The binder covers a long loop on subtilisin inhibitor CLSI-I from Canavalia lineata, along with parts of the neighbouring strands. The loop runs from two prolines, past a phenylalanine, into a polar stretch carrying both charges.

Target sequence: STRKTSWPELVGVTAEEAEKIKEEMSGVEIQVVPPGSFVTADYKPQRVRLYVDESNKVTRTPGIG

Starting antibody Fv: VH: QVQLVQSGAEVKKPGASVKVSCKASGYTFEDHDINWMRQAPGQGLEWMGWISPYYREPKYADKFQGRVTFTLDTSISTAYMELSRLRSDDTAVYYCARLDDDRNAFDYWGQGTLVTVSS VL: DVVMTQSPLSLPVTLGQPASISCRSSQSLSWRNYPDYLHWYLQKPGQSPQLLIYKVSNRFSGVPDRFSGSGSGTDFTLKISRVEAEDVGVYYCMQAFWSPPTFGQGTKLEIK

The two are predicted to dock like this:
């Protein structure tokens, strides 16, 4: 079966709601990225970054990386 | 042991370019971004930008945009910083440092490379 | 850019006595429940900076327990319970939460 690597359906939901990815995939590490923050430019196969606005709502499609 | 070893001191004239190397060892080079800082004599530290060895993608601080270029040679685990159109106020010690993704901190630094720009 | 302001800038200390260094940010480093990425570095004379405390209060590997950090939001403190001769150097705070990362001006610790 195909492993999901992208969550376009989560754009616009809060980061708290988006953490349900942990329930869908074991071993996933969530990193919430606030506006203007300094984050690494590496790749991690178990990490999903949630880029959020000032209201803590996801602003771009979350994906593995 | 994680180690970052930089190239030796340089003396340059205004208008020239300098290229500083930073050779990494003791870890998987692609796992950590390399950041560049500088420190003018008697002054504090200034972030110049970074490069991702994984994505081979640089990001430059606004002050240095257009004058600095970060490159890599992953076959020898080495990062490079080139600063062009040098001015006397570019005289500084230039450091490379590894960014630790868990701590979001510069956990290991190179020994520094003094670049002196004099007319 | 977030301005990091340290005080004092010069800190003469008697051996064995405590020392305290303050770091203040122009913008809060606290955002919801995310970590305050405030770090402390020590630059000993003639050396490159070395990581001392990360994420406010965590000692980096090999750092003696006489060093401690505290604070949140905009106000942060580094303390040395008993200053030793090897602690001489310039201490920098750095914020790595907002882009670009920025450093304080430094605090020069000297034995008097």
């Amino acid at each position: 079966s195909t492993r999901k690597t992208s969550w376009p359906e989560l754009v616009g939901v809060t980061a708290e709601e988006a953490e349900k990815i942990k329930e869908e995939m074991s071993g996933v590490e969530i990193q919430v990225v606030p506006p203007g923050s300094f984050v690494t430019a590496d790749y991690k196969p178990q990490r999903v970054r949630l880029y959020v606005d000032e209201s803590n709502k996801v602003t771009r499609t979350p994906g593995i990386g | 042991q994680v180690q970052l070893v930089q190239s030796g001191a340089e003396v340059k004239k205004p208008g020239a370019s300098v290229k500083v190397s930073c050779k990494a060892s003791g870890y998987t080079f692609e796992d950590h971004d390399i950041n560049w800082m500088r420190q003018a004599p008697g002054q504090g530290l200034e972030w110049m930008g970074w490069i991702s060895p994984y994505y081979r993608e640089p990001k430059y601080a606004d002050k240095f945009q257009g004058r600095v270029t970060f490159t890599l040679d992953t076959s020898i685990s080495t990062a490079y910083m080139e600063l062009s159109r040098l001015r006397s106020d570019d005289t500084a010690v230039y450091y490379c440092a590894r960014l630790d993704d868990d701590r979001n901190a510069f956990d290991y630094w190179g020994q520094g490379t003094l670049v002196t720009v004099s007319s | 850019d977030v301005v990091m302001t340290q005080s004092p800038l010069s800190l003469p200390v008697t051996l064995g006595q405590p020392a305290s260094i303050s770091c203040r940010s122009s913008q809060s480093l606290s955002w919801r429940n995310y970590p305050d990425y405030l770090h402390w570095y020590l630059q000993k004379p003639g050396q490159s900076p070395q990581l001392l405390i990360y994420k406010v209060s965590n000692r980096f590997s090999g750092v003696p327990d006489r060093f401690s950090g505290s604070g949140s939001g905009t106000d942060f403190t580094l303390k040395i319970s008993r200053v030793e001769a090897e602690d001489v150097g310039v201490y920098y705070c750095m914020q790595a939460f907002w882009s670009p990362p920025t450093f304080g001006q430094g605090t020069k610790l000297e034995i008097k």

All structures and binding outcomes here are computational estimates, and none has been measured. Numbering is sequential along each chain. Binder residues are marked heavy or light, and all others belong to the target.

## Design 1

Heavy Asn104 hydrogen-bonds to the Phe38 backbone, light Ala96 touches Phe38, and light Trp98 rests against Gly36. What does heavy Asn104Val + light Ala96Tyr + light Trp98Ile do?

Result: It comes out behind the starting design in the prediction, with no reliable placement on the target. Valine's side chain cannot hydrogen-bond and tyrosine may crowd Phe38, but the effects cannot be separated.

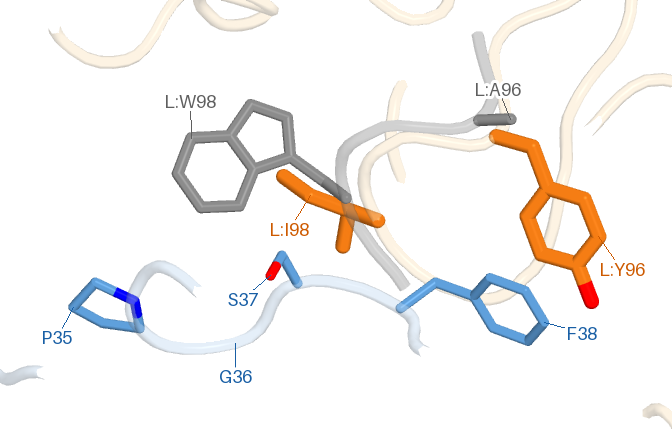
Light Trp98Ile + light Ala96Tyr beside Gly36 and Phe38, with old side chains gray, new ones orange and target residues blue. Throughout, dashed lines are the polar contacts of just the one model drawn; the description keeps to bonds found in a majority of the models.

## Design 2

Light Pro101 sits against Phe38. How does light Pro101His fare?

Result: The prediction puts it far behind, and the complex is too uncertain to interpret. A larger, polar ring may fit poorly here, or the binder's loop may need proline's rigidity.

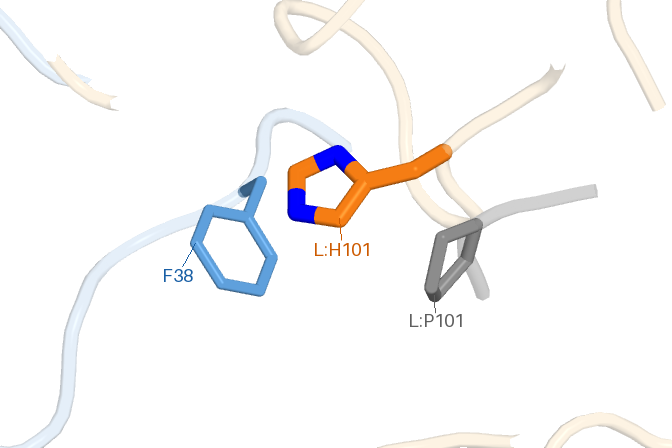
Light Pro101His beside Phe38.

## Design 3

Light Trp31 spans Pro34, Pro35 and Val52. What happens with the smaller ring of light Trp31Phe?

Result: It comes out about level and is not kept. Phenylalanine covers Val32 and Pro34, suggesting that either aromatic suits this nonpolar patch.

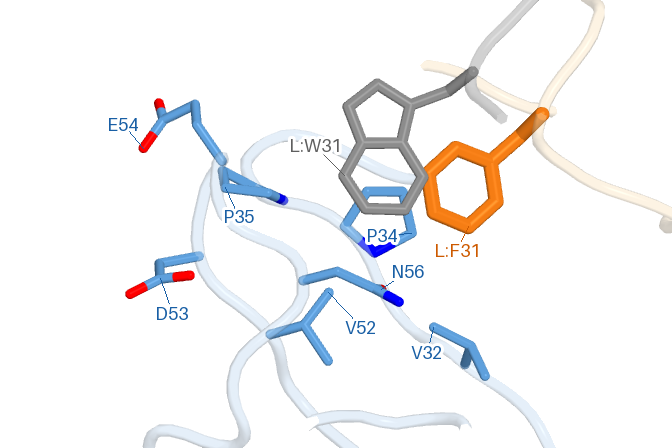
Light Trp31Phe near Val32, Pro34, Pro35 and Val52.

## Design 4

Light Phe97 leans on Pro34 and shares a backbone hydrogen bond with Phe38. Does adding a hydroxyl through light Phe97Tyr matter?

Result: This design probably falls behind in the prediction. Both contacts persist and the hydroxyl gains no target partner. Contacts elsewhere come and go, leaving no clear explanation.

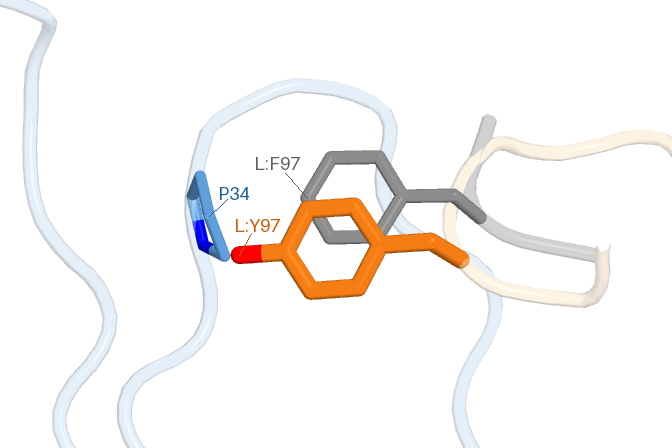
Light Phe97Tyr beside Pro34.

## Design 5

Heavy Asn35 grazes Phe38, heavy Trp50 covers Phe38 through Ala41, and light Arg32 touches Asn56. What comes of heavy Asn35Phe + heavy Trp50Leu + light Arg32Leu?

Result: The combination probably comes out behind. Heavy Phe35 reaches Phe38 and light Leu32 still touches Asn56, but heavy Leu50 covers only Phe38 and heavy Asn104 loses its hydrogen bond. Reduced coverage of the loop may be the cost, though no single edit can be blamed.

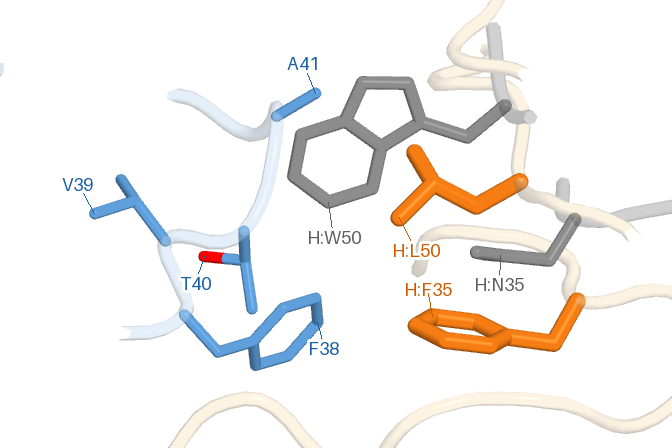
Heavy Trp50Leu + heavy Asn35Phe alongside Phe38 through Ala41.

## Design 6

Light Pro101Tyr puts an aromatic side chain where proline meets Phe38. How do the two rings get along?

Result: The design lands far behind in the prediction, without a trustworthy complex. As with histidine, excess bulk or the loss of proline's backbone constraint could be responsible.

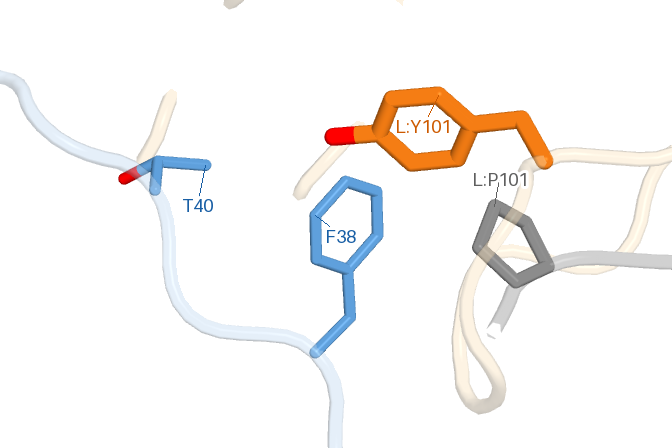
Light Pro101Tyr near Phe38 and Thr40.

## Design 7

Light Tyr34 lies against Val32 and Pro34. What does the flexible amide of light Tyr34Gln change?

Result: The prediction hardly moves, so tyrosine stays. Glutamine touches only Val32, while light Trp98 picks up Pro34, perhaps compensating.

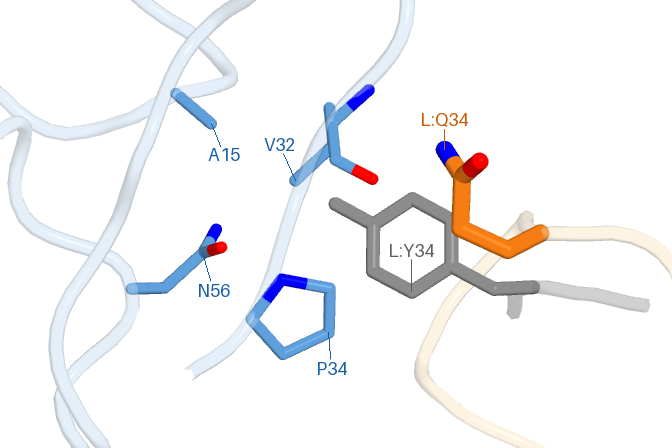
Light Tyr34Gln near Val32 and Pro34.

## Design 8

Light Ser99 touches Phe38 and makes a backbone hydrogen bond with Gly36. How does the greasier light Ser99Ile compare?

Result: It is roughly a tie, and serine remains. Isoleucine keeps both contacts and adds packing against Gly36. The hydrogen bond needs only backbone atoms, which may explain the tolerance.

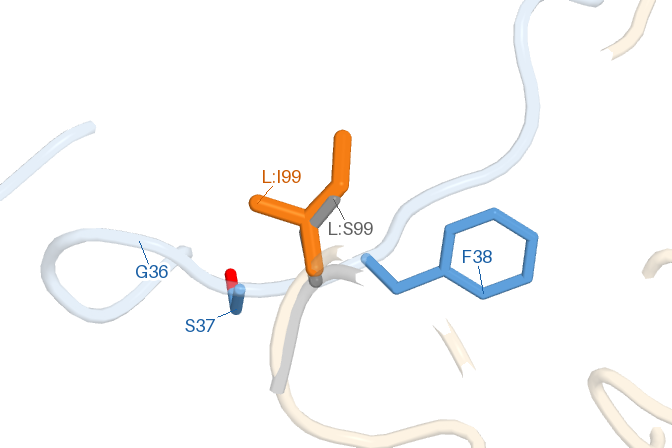
Light Ser99Ile beside Gly36, Ser37 and Phe38.

## Design 9

Light Ala96 offers Phe38 just a methyl group. What about the broad ring of light Ala96Trp?

Result: It comes out behind the start, which is still the best design so far. No dependable complex emerges, but the space beside Phe38 is plausibly too tight for tryptophan.

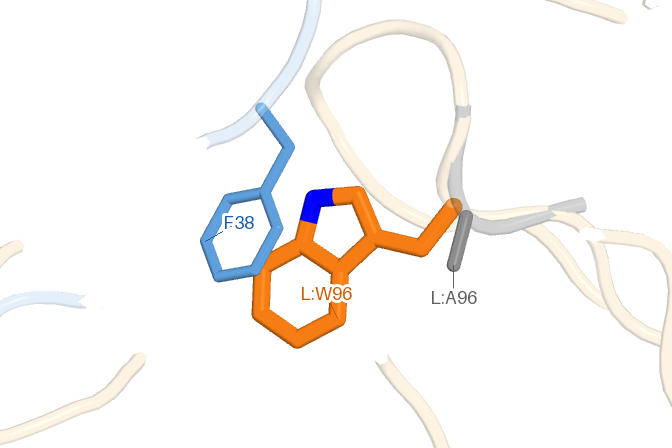
Light Ala96Trp beside Phe38.

## Design 10

Light Phe97 contacts Pro34 and the Phe38 backbone. What happens when light Phe97Arg brings in a long, charged side chain?

Result: It comes out ahead in the prediction and becomes the best design so far. Arginine preserves both contacts and adds hydrogen bonds to Ser37 and the Pro35 backbone. Its hydrocarbon stem likely stands in for the ring, while its tip reaches polar partners that tyrosine missed.

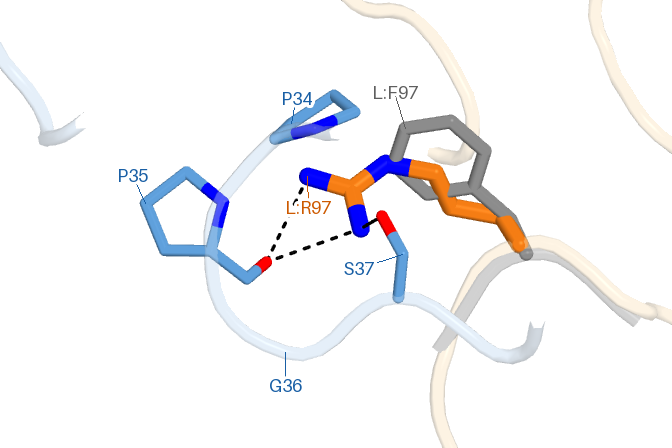
Light Phe97Arg alongside Pro34 through Ser37.

## Design 11

Heavy Asp100 only brushes Thr40. With light Arg97 in place, does removing a charge through heavy Asp100Asn matter?

Result: The design runs level with the best design so far and is set aside. Asparagine stays equally peripheral, so this charge seems to count for little.

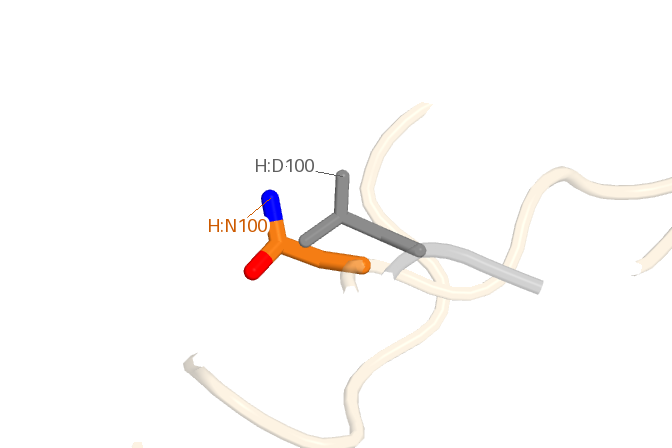
Heavy Asp100Asn, with no target residue near enough to draw.

## Design 12

Heavy Asp100Ser shortens that same side chain at the fringe of Thr40. Does size make a difference?

Result: Again the prediction is about even, and aspartate stays. Serine also just skims Thr40, consistent with a position that contributes little directly.

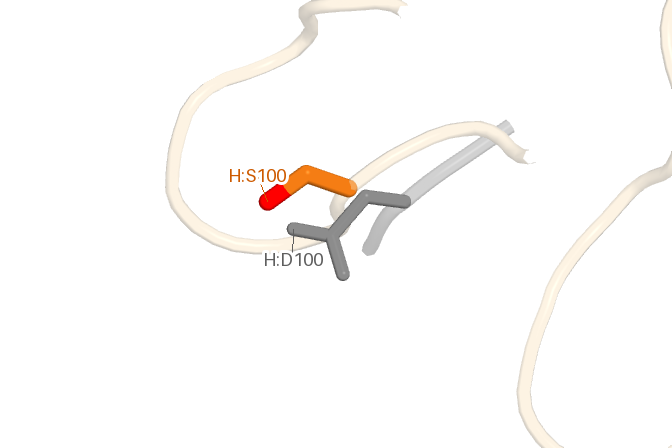
Heavy Asp100Ser, with no target residue within drawing range.

## Design 13

Heavy Tyr55 rests on Ala41. What does the larger heavy Tyr55Trp bring?

Result: Neither ahead nor behind in the prediction, it is not carried forward. Tryptophan hydrogen-bonds to the Ala41 and Asp42 backbones and touches Tyr43. Lost packing elsewhere, at Thr40 and Asn56, may offset those gains.

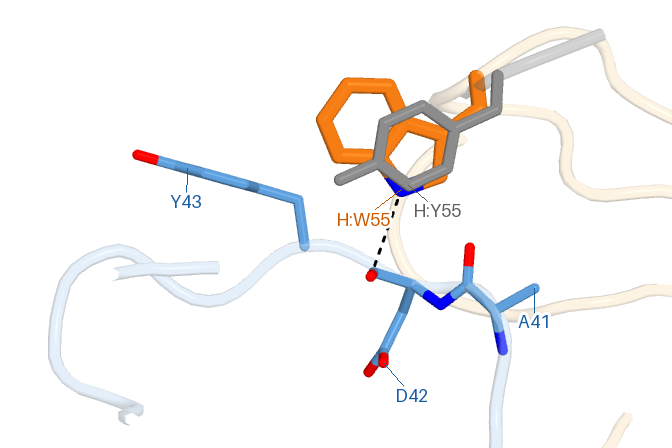
Heavy Tyr55Trp near Ala41, Asp42 and Tyr43.

## Design 14

Heavy Asp101 touches Thr40 and forms a salt bridge with Lys44, while sitting near the negative Asp42. How does the neutral heavy Asp101Ser fare?

Result: The prediction puts it ahead, and the edit joins light Phe97Arg in the best design so far. Serine still touches Thr40 and hydrogen-bonds to both Asp42 and Lys44. Relieving the repulsion probably outweighs losing the salt bridge.

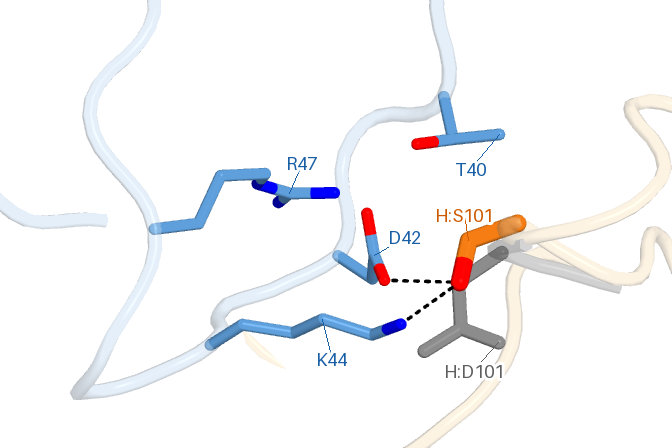
Heavy Asp101Ser among Thr40, Asp42, Lys44 and Arg47.

## Design 15

Heavy Leu99 contacts Phe38 and Thr40, light Arg32 touches Asn56 and now forms a salt bridge with Glu16, and light Trp98 lies against Gly36. What does heavy Leu99Ile + light Arg32Tyr + light Trp98Phe do?

Result: The trio comes out ahead in the prediction and is kept. Heavy Ile99 holds the same contacts, light Tyr32 keeps Asn56 without the salt bridge, and light Phe98 only skims the loop. Elsewhere, heavy Ser101 gains a hydrogen bond to Arg47. These mixed changes do not clearly explain the gain, and no edit can take sole credit.

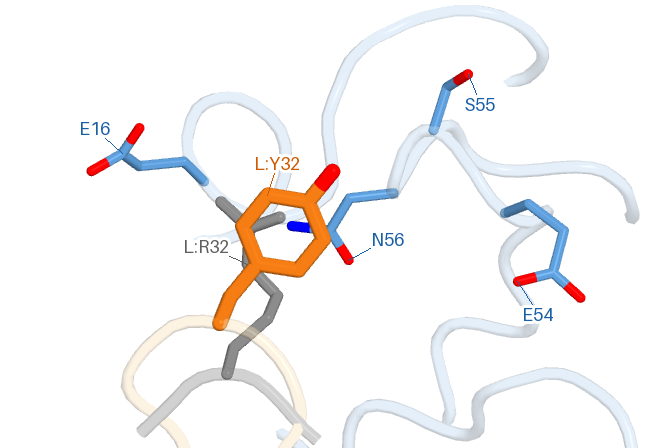
Light Arg32Tyr near Glu16 and Asn56.

## What this target wants

Design 15 is the best overall, far ahead of the start in the prediction and with a confidently modelled interface. It carries heavy Leu99Ile + heavy Asp101Ser + light Arg32Tyr + light Phe97Arg + light Trp98Phe.

Final sequence: VH: QVQLVQSGAEVKKPGASVKVSCKASGYTFEDHDINWMRQAPGQGLEWMGWISPYYREPKYADKFQGRVTFTLDTSISTAYMELSRLRSDDTAVYYCARIDSDRNAFDYWGQGTLVTVSS VL: DVVMTQSPLSLPVTLGQPASISCRSSQSLSWYNYPDYLHWYLQKPGQSPQLLIYKVSNRFSGVPDRFSGSGSGTDFTLKISRVEAEDVGVYYCMQARFSPPTFGQGTKLEIK

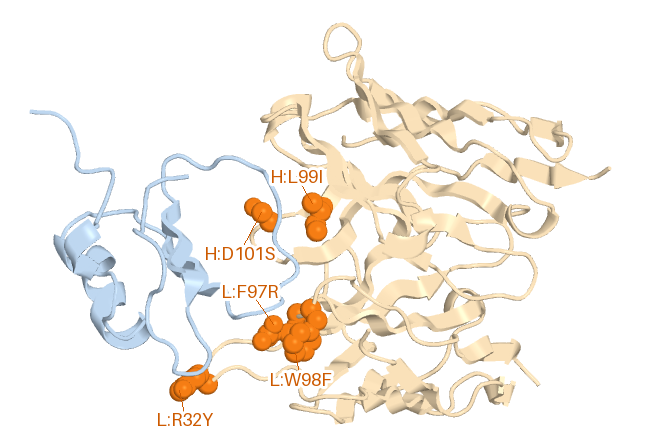
The final complex, with the target pale blue, the binder pale orange and the changed side chains as orange spheres.

The predictions favor a close fit around Phe38, built from heavy Trp47, Trp50, Ile99 and Phe106 together with light Ser99 and Pro101. Hydrogen bonds from heavy Asp33, Ser52 and Asn104, and from light Arg97 and Ser99, hold the target loop's backbone. An aromatic at light 31 covers the nonpolar patch around Pro34.

The clearest predicted gains come from matching the loop's polar groups: arginine at light 97 to reach Pro35 and Ser37, and a small, neutral hydrogen-bonding residue at heavy 101 between Asp42 and Lys44. Light 34, light 99, heavy 55 and heavy 100 tolerate the edits tried without benefiting. Above all, the predictions favor keeping light 96 small and light 101 a proline, avoiding bulky rings at either position.